# Side-chain replacements in a nanobody against a DUF1801 protein

A helical glutamate stands out on the DUF1801 domain-containing protein from Bacteroidota: in the starting model, all three binding loops of a 122-residue nanobody reach it. Around it lie further acidic side chains and a hydrophobic patch of phenylalanines and leucines.

Target sequence: MAKTKPTDQNVTDFINAIPHETRRKDGFFILDMMKRITGLEPVIWGPSIIGFGSYHYKYDSGHEGDAPLIAFSPRKQHQVLYVLSNFKGQEELLKKLGKYKTGKVCLYVTRLENIDLEVLEEIVQKAWDHNTK

Starting nanobody: QVQLQESGGGLVQPGGSLRLSCAASGYTFNTYSDNWVRQAPGEGREWVSGIYWVGGITYYADSVKGRFTIARDNVKNTLYLLMDSLKSDDTAVYYCARKTRPSRDKLAIDYWGQGTQVTVSS

Here is the predicted structure of the unmutated complex.
Amino acid sequence: MAKTKPTDQNVTDFINAIPHETRRKDGFFILDMMKRITGLEPVIWGPSIIGFGSYHYKYDSGHEGDAPLIAFSPRKQHQVLYVLSNFKGQEELLKKLGKYKTGKVCLYVTRLENIDLEVLEEIVQKAWDHNTK
Amino acid sequence: QVQLQESGGGLVQPGGSLRLSCAASGYTFNTYSDNWVRQAPGEGREWVSGIYWVGGITYYADSVKGRFTIARDNVKNTLYLLMDSLKSDDTAVYYCARKTRPSRDKLAIDYWGQGTQVTVSS
């Protein structure tokens, strides 16, 4: 994550190259959602992270770099959404979302049809708002 | 600007099948989802099923899941509802409905059709 850098790769071509139909269609849905919420064009970071906006970070260790403000990555088995910013009301929204898993900053969803996409819209909006303060 | 026209309603016996169509004409600047909503006599409106414009993800009310199928033909600009295993509770006027923005209110609809009657009776 810390070493992931923006690329010039075309996002539409990247998603179109996904062989699994559901992963591809779900990828376009998330792309459209994040474009609407951010008002920004996406940038692919590293091999597979579709990111919106950027910020600079520097840890006490001296490690520093850039990262997108919100992002997602269509993976073989699921979508990874980088939207868990510990914003106010995050856990309450997650309880209404449907079938998901979480990591430290990641939301994992196998199929978008297994979740409430209006709740997902709110999660992404609140993550964006929180991260752009 | 967009006009939605339903067809395909009628009288059918319990356990029967029916296909509703909704032809869309005109222009919508933004389309978020297309939906079916029904209203039984003396009842409020009940959202039945939806399909998202981007990605074509489909959603169903629990009362119809497994029996109804929503589909969209992009070439014909037509929305369908395939109804199988019909029950008397499915008797209602069915409306084609288009949303232009996200909302957790499933009935926050920007464009409505005129409705088509479905009657399930022995």

All structures and outcomes here are computed predictions, and none comes from an assay. Numbering runs sequentially along each chain, without an antibody scheme. Each variant is built on and compared with the current lead, initially the starting nanobody, and replacements always belong to the binder.

## Tyr32Asn

Carrying Tyr32Asn, the modelled complex appears less stable than the current lead. The CDR1 tyrosine lies against target Glu118 and hydrogen-bonds to it. Asparagine hardly reaches the glutamate, probably because it is too short.

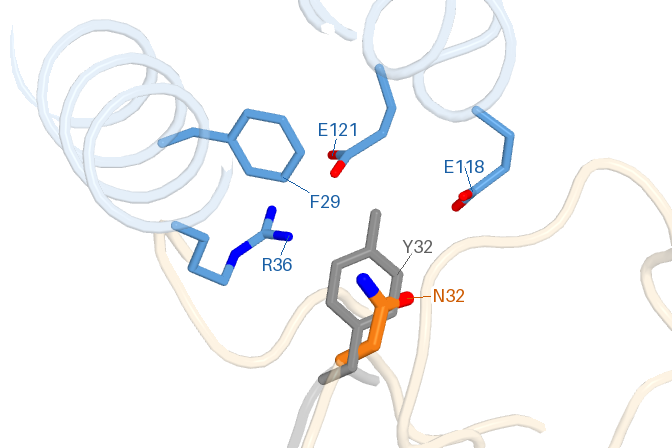
Tyr32Asn, with the old side chain gray, the new one orange, and target Phe29, Arg36, Glu118 and Glu121 blue. Each close-up shows one of several predicted models, with close polar atoms joined by dashes; the description keeps to bonds found in a majority of the models.

## Tyr52Phe

On this prediction, Tyr52Phe would make binding much weaker. The CDR2 tyrosine rests on target Phe29 and Leu117 while hydrogen-bonding to Glu118. Phenylalanine lacks only the hydroxyl, yet the variant cannot be placed reliably, suggesting that this hydrogen bond anchors the interface.

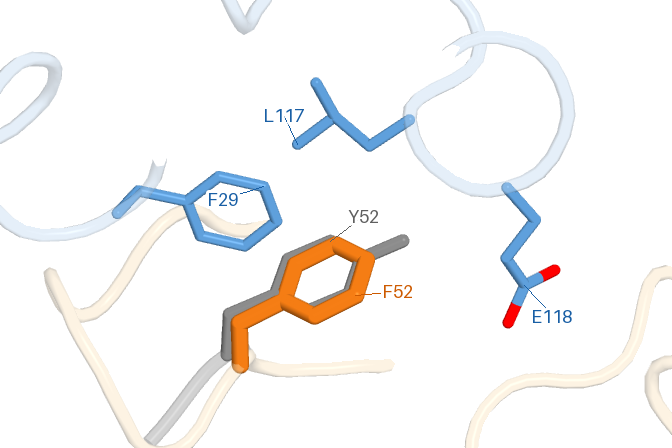
Tyr52Phe beside target Phe29, Leu117 and Glu118.

## Ser103Asn

For Ser103Asn, the model expects binding to hold roughly level. The CDR3 serine bonds to target Glu118 through its backbone, whereas asparagine only grazes that residue. The bond seems dispensable, but without a gain the current lead stands.

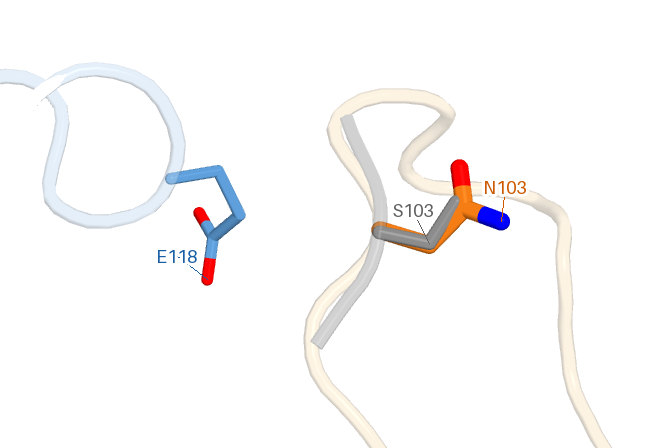
Ser103Asn beside target Glu118.

## Tyr52Asn

With Tyr52Asn, the predicted complex appears far less stable, and its geometry is uncertain. Asparagine can donate hydrogen bonds, but presumably cannot both cover target Phe29 and Leu117 and reach Glu118 as tyrosine does.

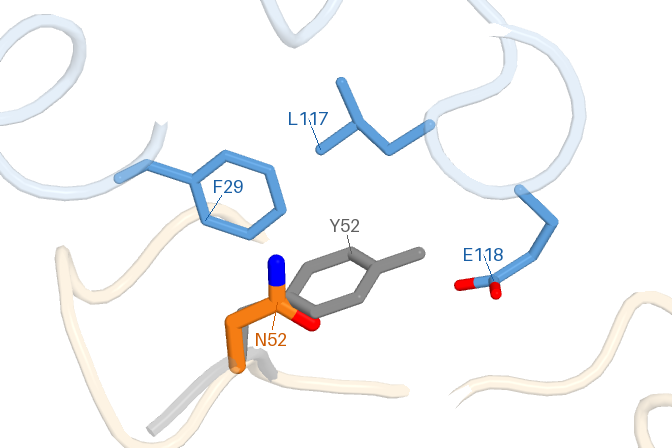
Tyr52Asn laid onto the earlier pose, with target Phe29, Leu117 and Glu118.

## Gly55Tyr

Gly55Tyr is predicted to make binding much weaker. This CDR2 glycine only brushes target Lys25, and the variant has no dependable arrangement. A large ring may not fit here, or the loop may need glycine's backbone freedom.

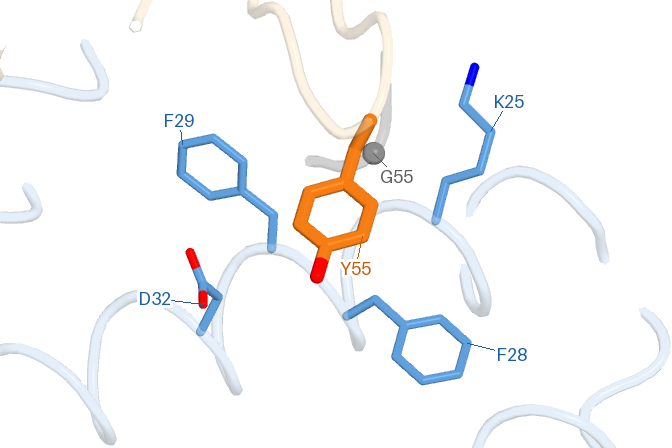
Gly55Tyr near target Lys25, Phe28, Phe29 and Asp32.

## Ser103Ala and Arg104Ala

For Ser103Ala with Arg104Ala, the model expects binding to fall sharply. In CDR3, Arg104 lies along target Glu118 and Glu122 and forms a salt bridge with the latter, despite the target's positive Lys96 nearby. No credible complex emerges with the alanines. Losing arginine's charge and reach is a likely cause, although the two replacements are not separated.

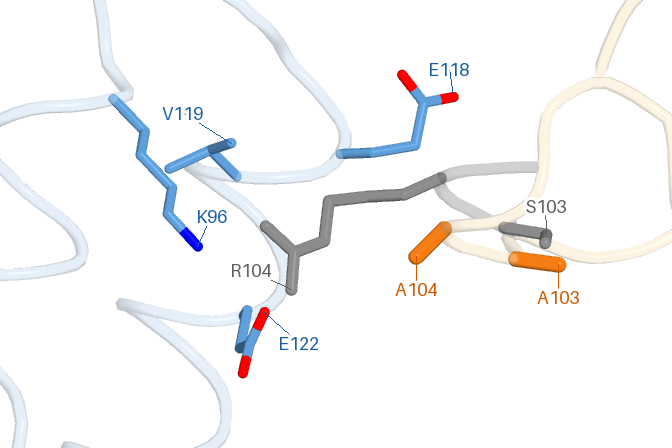
Ser103Ala and Arg104Ala with target Lys96, Glu118, Val119 and Glu122.

## Gly55His

Carrying Gly55His, the computed complex appears far less stable than the current lead. Histidine, like tyrosine, leaves the nanobody's placement unresolved, consistent with poor tolerance for a ring near target Lys25.

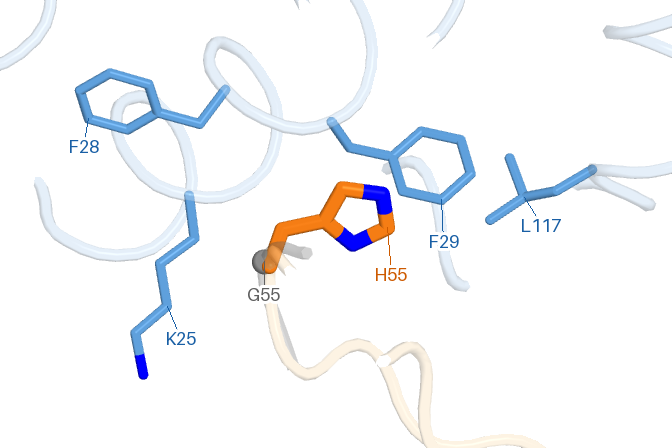
Gly55His laid onto the earlier pose, with target Lys25, Phe28, Phe29 and Leu117.

## Tyr32Gln and Arg104Lys

On this prediction, Tyr32Gln with Arg104Lys would make binding much weaker. Both original residues touch target Glu118, and the variant's contacts cannot be trusted. Glutamine can still hydrogen-bond and lysine remains positive, so shape and reach probably matter at one or both positions.

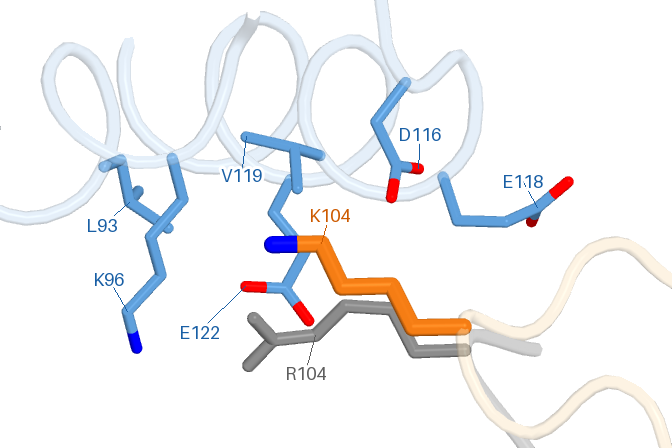
Arg104Lys laid onto the earlier pose, with target Lys96, Glu118, Val119 and Glu122.

## Phe29Asp and Trp53Val

For Phe29Asp with Trp53Val, the model expects binding to rise. Neither binder position, 29 in CDR1 or 53 in CDR2, contacts the target steadily before or after, so contacts do not explain the gain. Removing the aromatic side chains might alter how the loops settle. Both replacements enter the current lead.

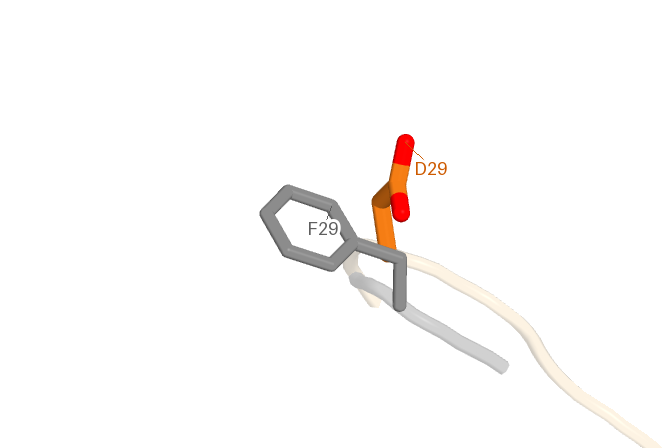
Binder Phe29Asp, with no target residue close enough to draw.

## Gly55Glu and Pro102Val

With Gly55Glu and Pro102Val, the modelled complex appears far less stable and lacks a reliable geometry. Glutamate adds bulk where glycine skims target Lys25, while valine removes the CDR3 proline that rests against target Glu121. Either change could disturb a loop's shape.

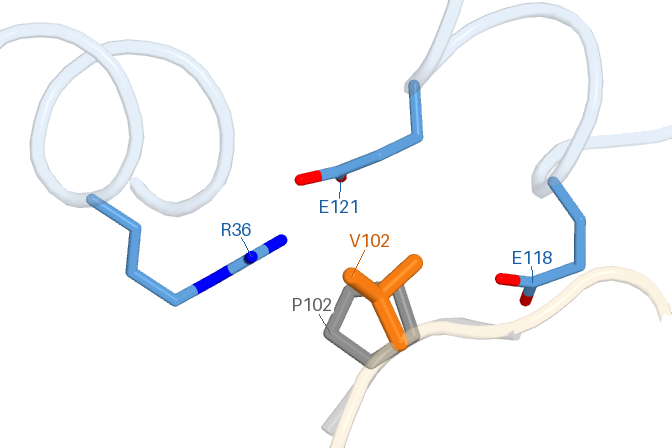
Pro102Val laid onto the earlier pose, with target Arg36, Glu118 and Glu121.

## Tyr32Thr and Pro102His

Together, Tyr32Thr and Pro102His are predicted to make binding much weaker. Threonine is probably too short to keep tyrosine's bond to target Glu118, and histidine may fit less well than proline against target Glu121. The complex is too uncertain to distinguish these explanations.

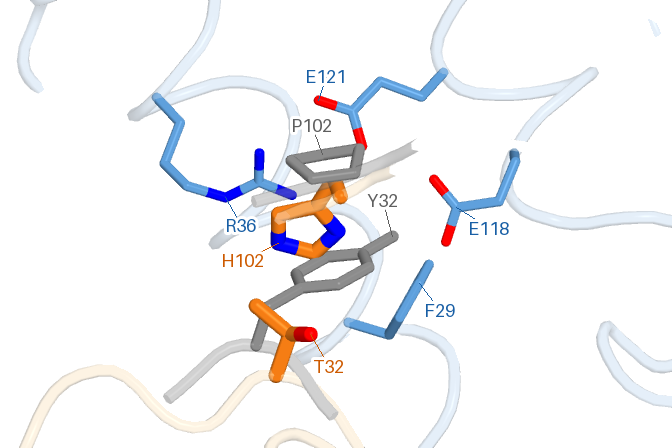
Tyr32Thr and Pro102His with target Phe29, Arg36, Glu118 and Glu121.

## Gly55Asn

For Gly55Asn, the model expects binding to fall. Asparagine presses against target Lys25 and Phe29, where glycine makes almost no contact, and binder Pro102 gains target Arg36. However, binder Val54 exchanges target Asp32 for Phe29, and binder Ile57 loses target Phe29 and Leu117. The added side chain seems to win its contacts at the expense of better hydrophobic packing nearby.

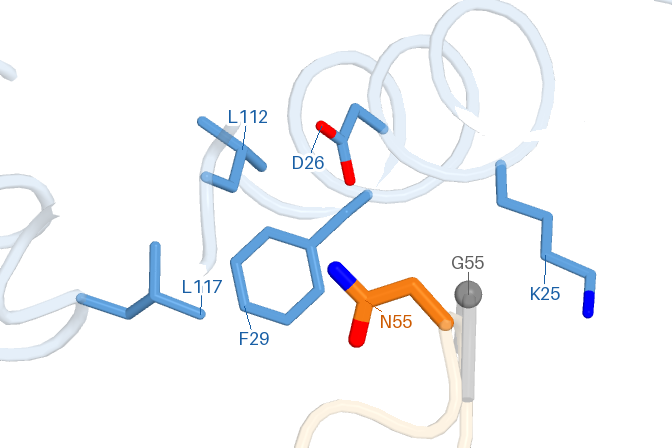
Gly55Asn with target Lys25, Asp26, Phe29, Leu112 and Leu117.

## Tyr52Ile and Arg104Asp

Carrying Tyr52Ile and Arg104Asp, the predicted complex appears far less stable, with no well-defined placement. Isoleucine cannot supply tyrosine's hydrogen bond to target Glu118, and aspartate would put negative charge where arginine pairs with target Glu122. Both plausibly contribute.

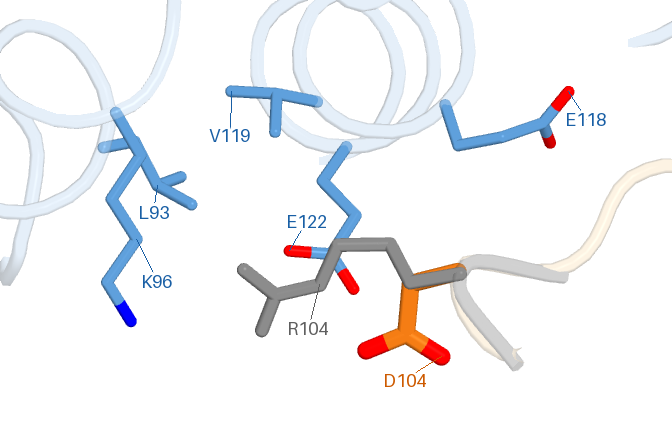
Arg104Asp laid onto the earlier pose, with target Lys96, Glu118, Val119 and Glu122.

## Pro102Tyr and Arg104Trp

On this prediction, Pro102Tyr with Arg104Trp would make binding much weaker. Bulky aromatics replace a compact contact with target Glu121 and a salt bridge to Glu122. Their own contacts are unresolved, but large neutral rings may suit this acidic stretch poorly.

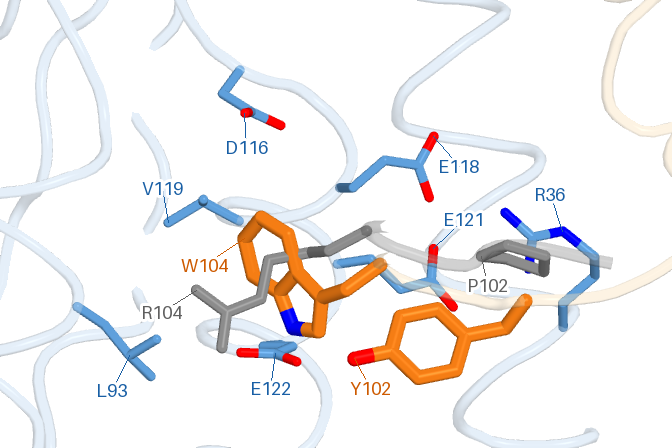
Pro102Tyr and Arg104Trp laid onto the earlier pose, with target Arg36, Glu118, Glu121 and Glu122.

## Tyr32Phe and Tyr52Leu

For Tyr32Phe with Tyr52Leu, the model expects binding to fall steeply. Both hydroxyls available to target Glu118 disappear, and no trustworthy arrangement remains. Given the earlier results at binder position 52, that replacement alone could account for the loss.

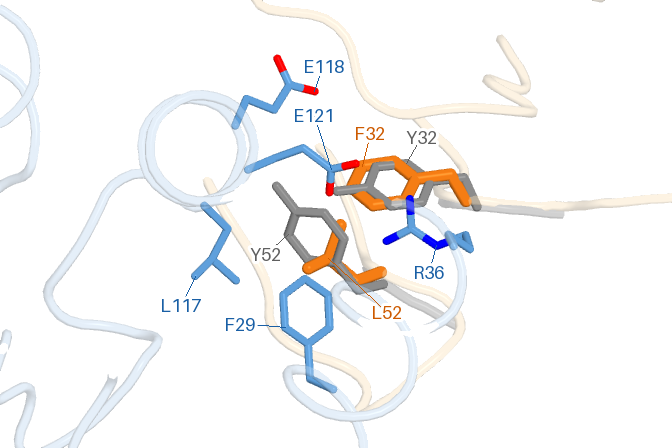
Tyr32Phe and Tyr52Leu with target Phe29, Leu117, Glu118 and Glu121.

## Arg104Asn

With Arg104Asn, the computed complex appears less stable than the current lead. Asparagine scarcely meets target Glu118 and Glu122, the salt bridge is gone, and binder Tyr32 no longer packs against Glu118. Arginine's interactions apparently outweigh any repulsion from target Lys96.

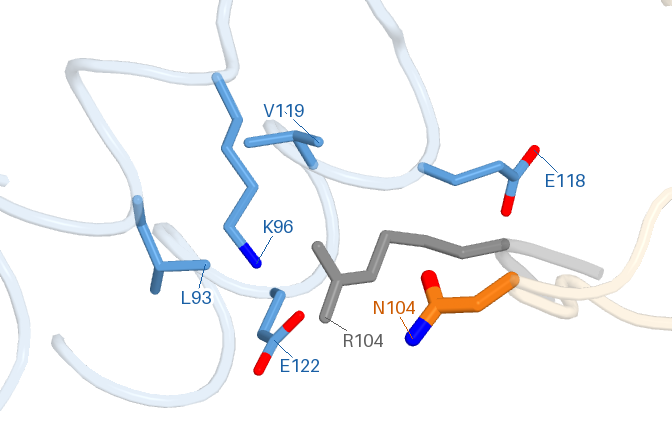
Arg104Asn with target Leu93, Lys96, Glu118, Val119 and Glu122.

## Tyr59Ile

On this prediction, Tyr59Ile would make binding stronger. In the current lead, this CDR2 tyrosine hydrogen-bonds to the backbone of target Leu112 and Ile115 and leans on Leu117, whereas isoleucine makes no lasting contact. At target Glu118, binder Tyr52 gains packing, Tyr32 loses it, and Ser103 loses its backbone bond. These contacts do not readily explain the gain, though the smaller residue may let the nanobody seat differently. Isoleucine is carried forward.

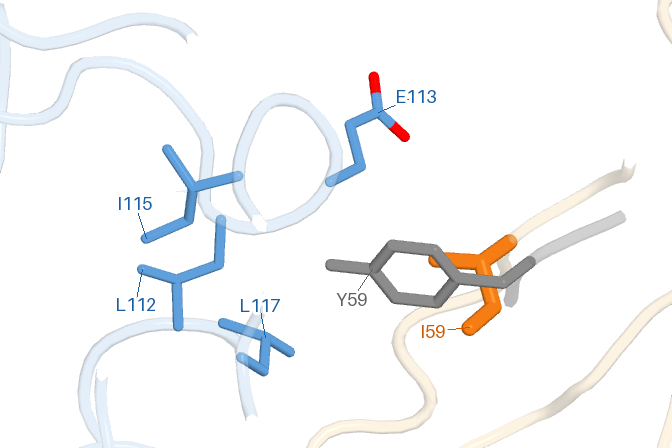
Tyr59Ile with target Leu112, Glu113, Ile115 and Leu117.

## Ile59Lys and Ser103Leu

For Ile59Lys with Ser103Leu, the model expects binding to rise. Unlike isoleucine, lysine hydrogen-bonds to the backbone of target Leu112, Glu113 and Ile115 and lies against Glu113 and Leu117. Its flexible chain and ammonium group are well suited to reaching clustered carbonyl oxygens. Leucine, like the serine before it, only skims target Glu118. The contacts point to lysine, but its effect is not isolated, and both replacements are kept.

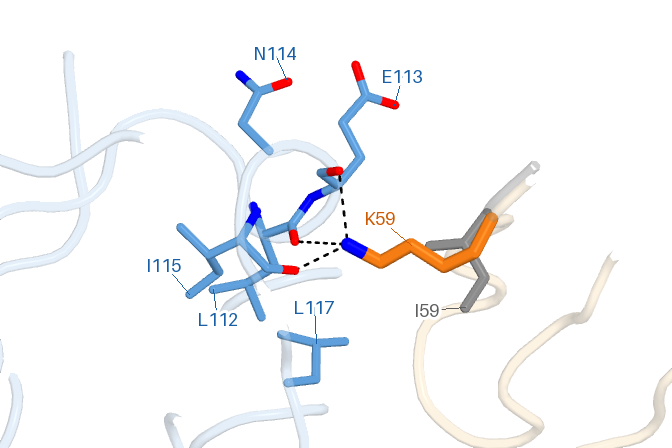
Ile59Lys with target Leu112, Glu113, Asn114, Ile115 and Leu117.

## The resulting design and the target's preferences

The best design carries Phe29Asp, Trp53Val, Tyr59Lys and Ser103Leu. Its interface is modelled with confidence, and its predicted binding is far stronger than that of the starting nanobody.

Final nanobody: QVQLQESGGGLVQPGGSLRLSCAASGYTDNTYSDNWVRQAPGEGREWVSGIYVVGGITKYADSVKGRFTIARDNVKNTLYLLMDSLKSDDTAVYYCARKTRPLRDKLAIDYWGQGTQVTVSS

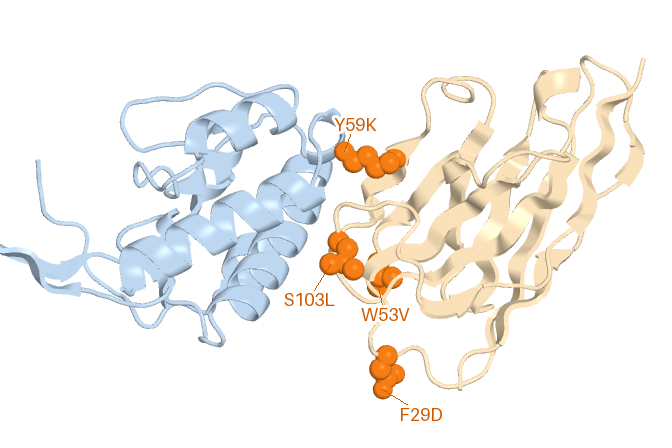
The final complex, with the target pale blue, the binder pale orange, and side chains that differ from the start as orange spheres.

The predictions favor a binder that surrounds target Glu118 with long hydrogen-bonding side chains. Binder Tyr52 is the clearest case, with its hydroxyl on the glutamate and its ring over target Phe29 and Leu117. Binder Tyr32 adds a second hydrogen bond, and Arg104 runs past Glu118 to pair with target Glu122.

Compact nonpolar residues complete the modelled packing: binder Val54 meets target Phe28, binder Ile57 covers target Phe29, Leu112 and Leu117, and binder Pro102 meets target Glu121, although none is varied alone. Lysine at binder position 59 appears to suit the target backbone from Leu112 to Ile115, position 103 is permissive, and binder Asp29 and Val53 are favored as a pair. The predictions argue against adding a side chain at binder Gly55, shortening Tyr32, removing the hydroxyl of Tyr52, or giving up the reach and charge of Arg104.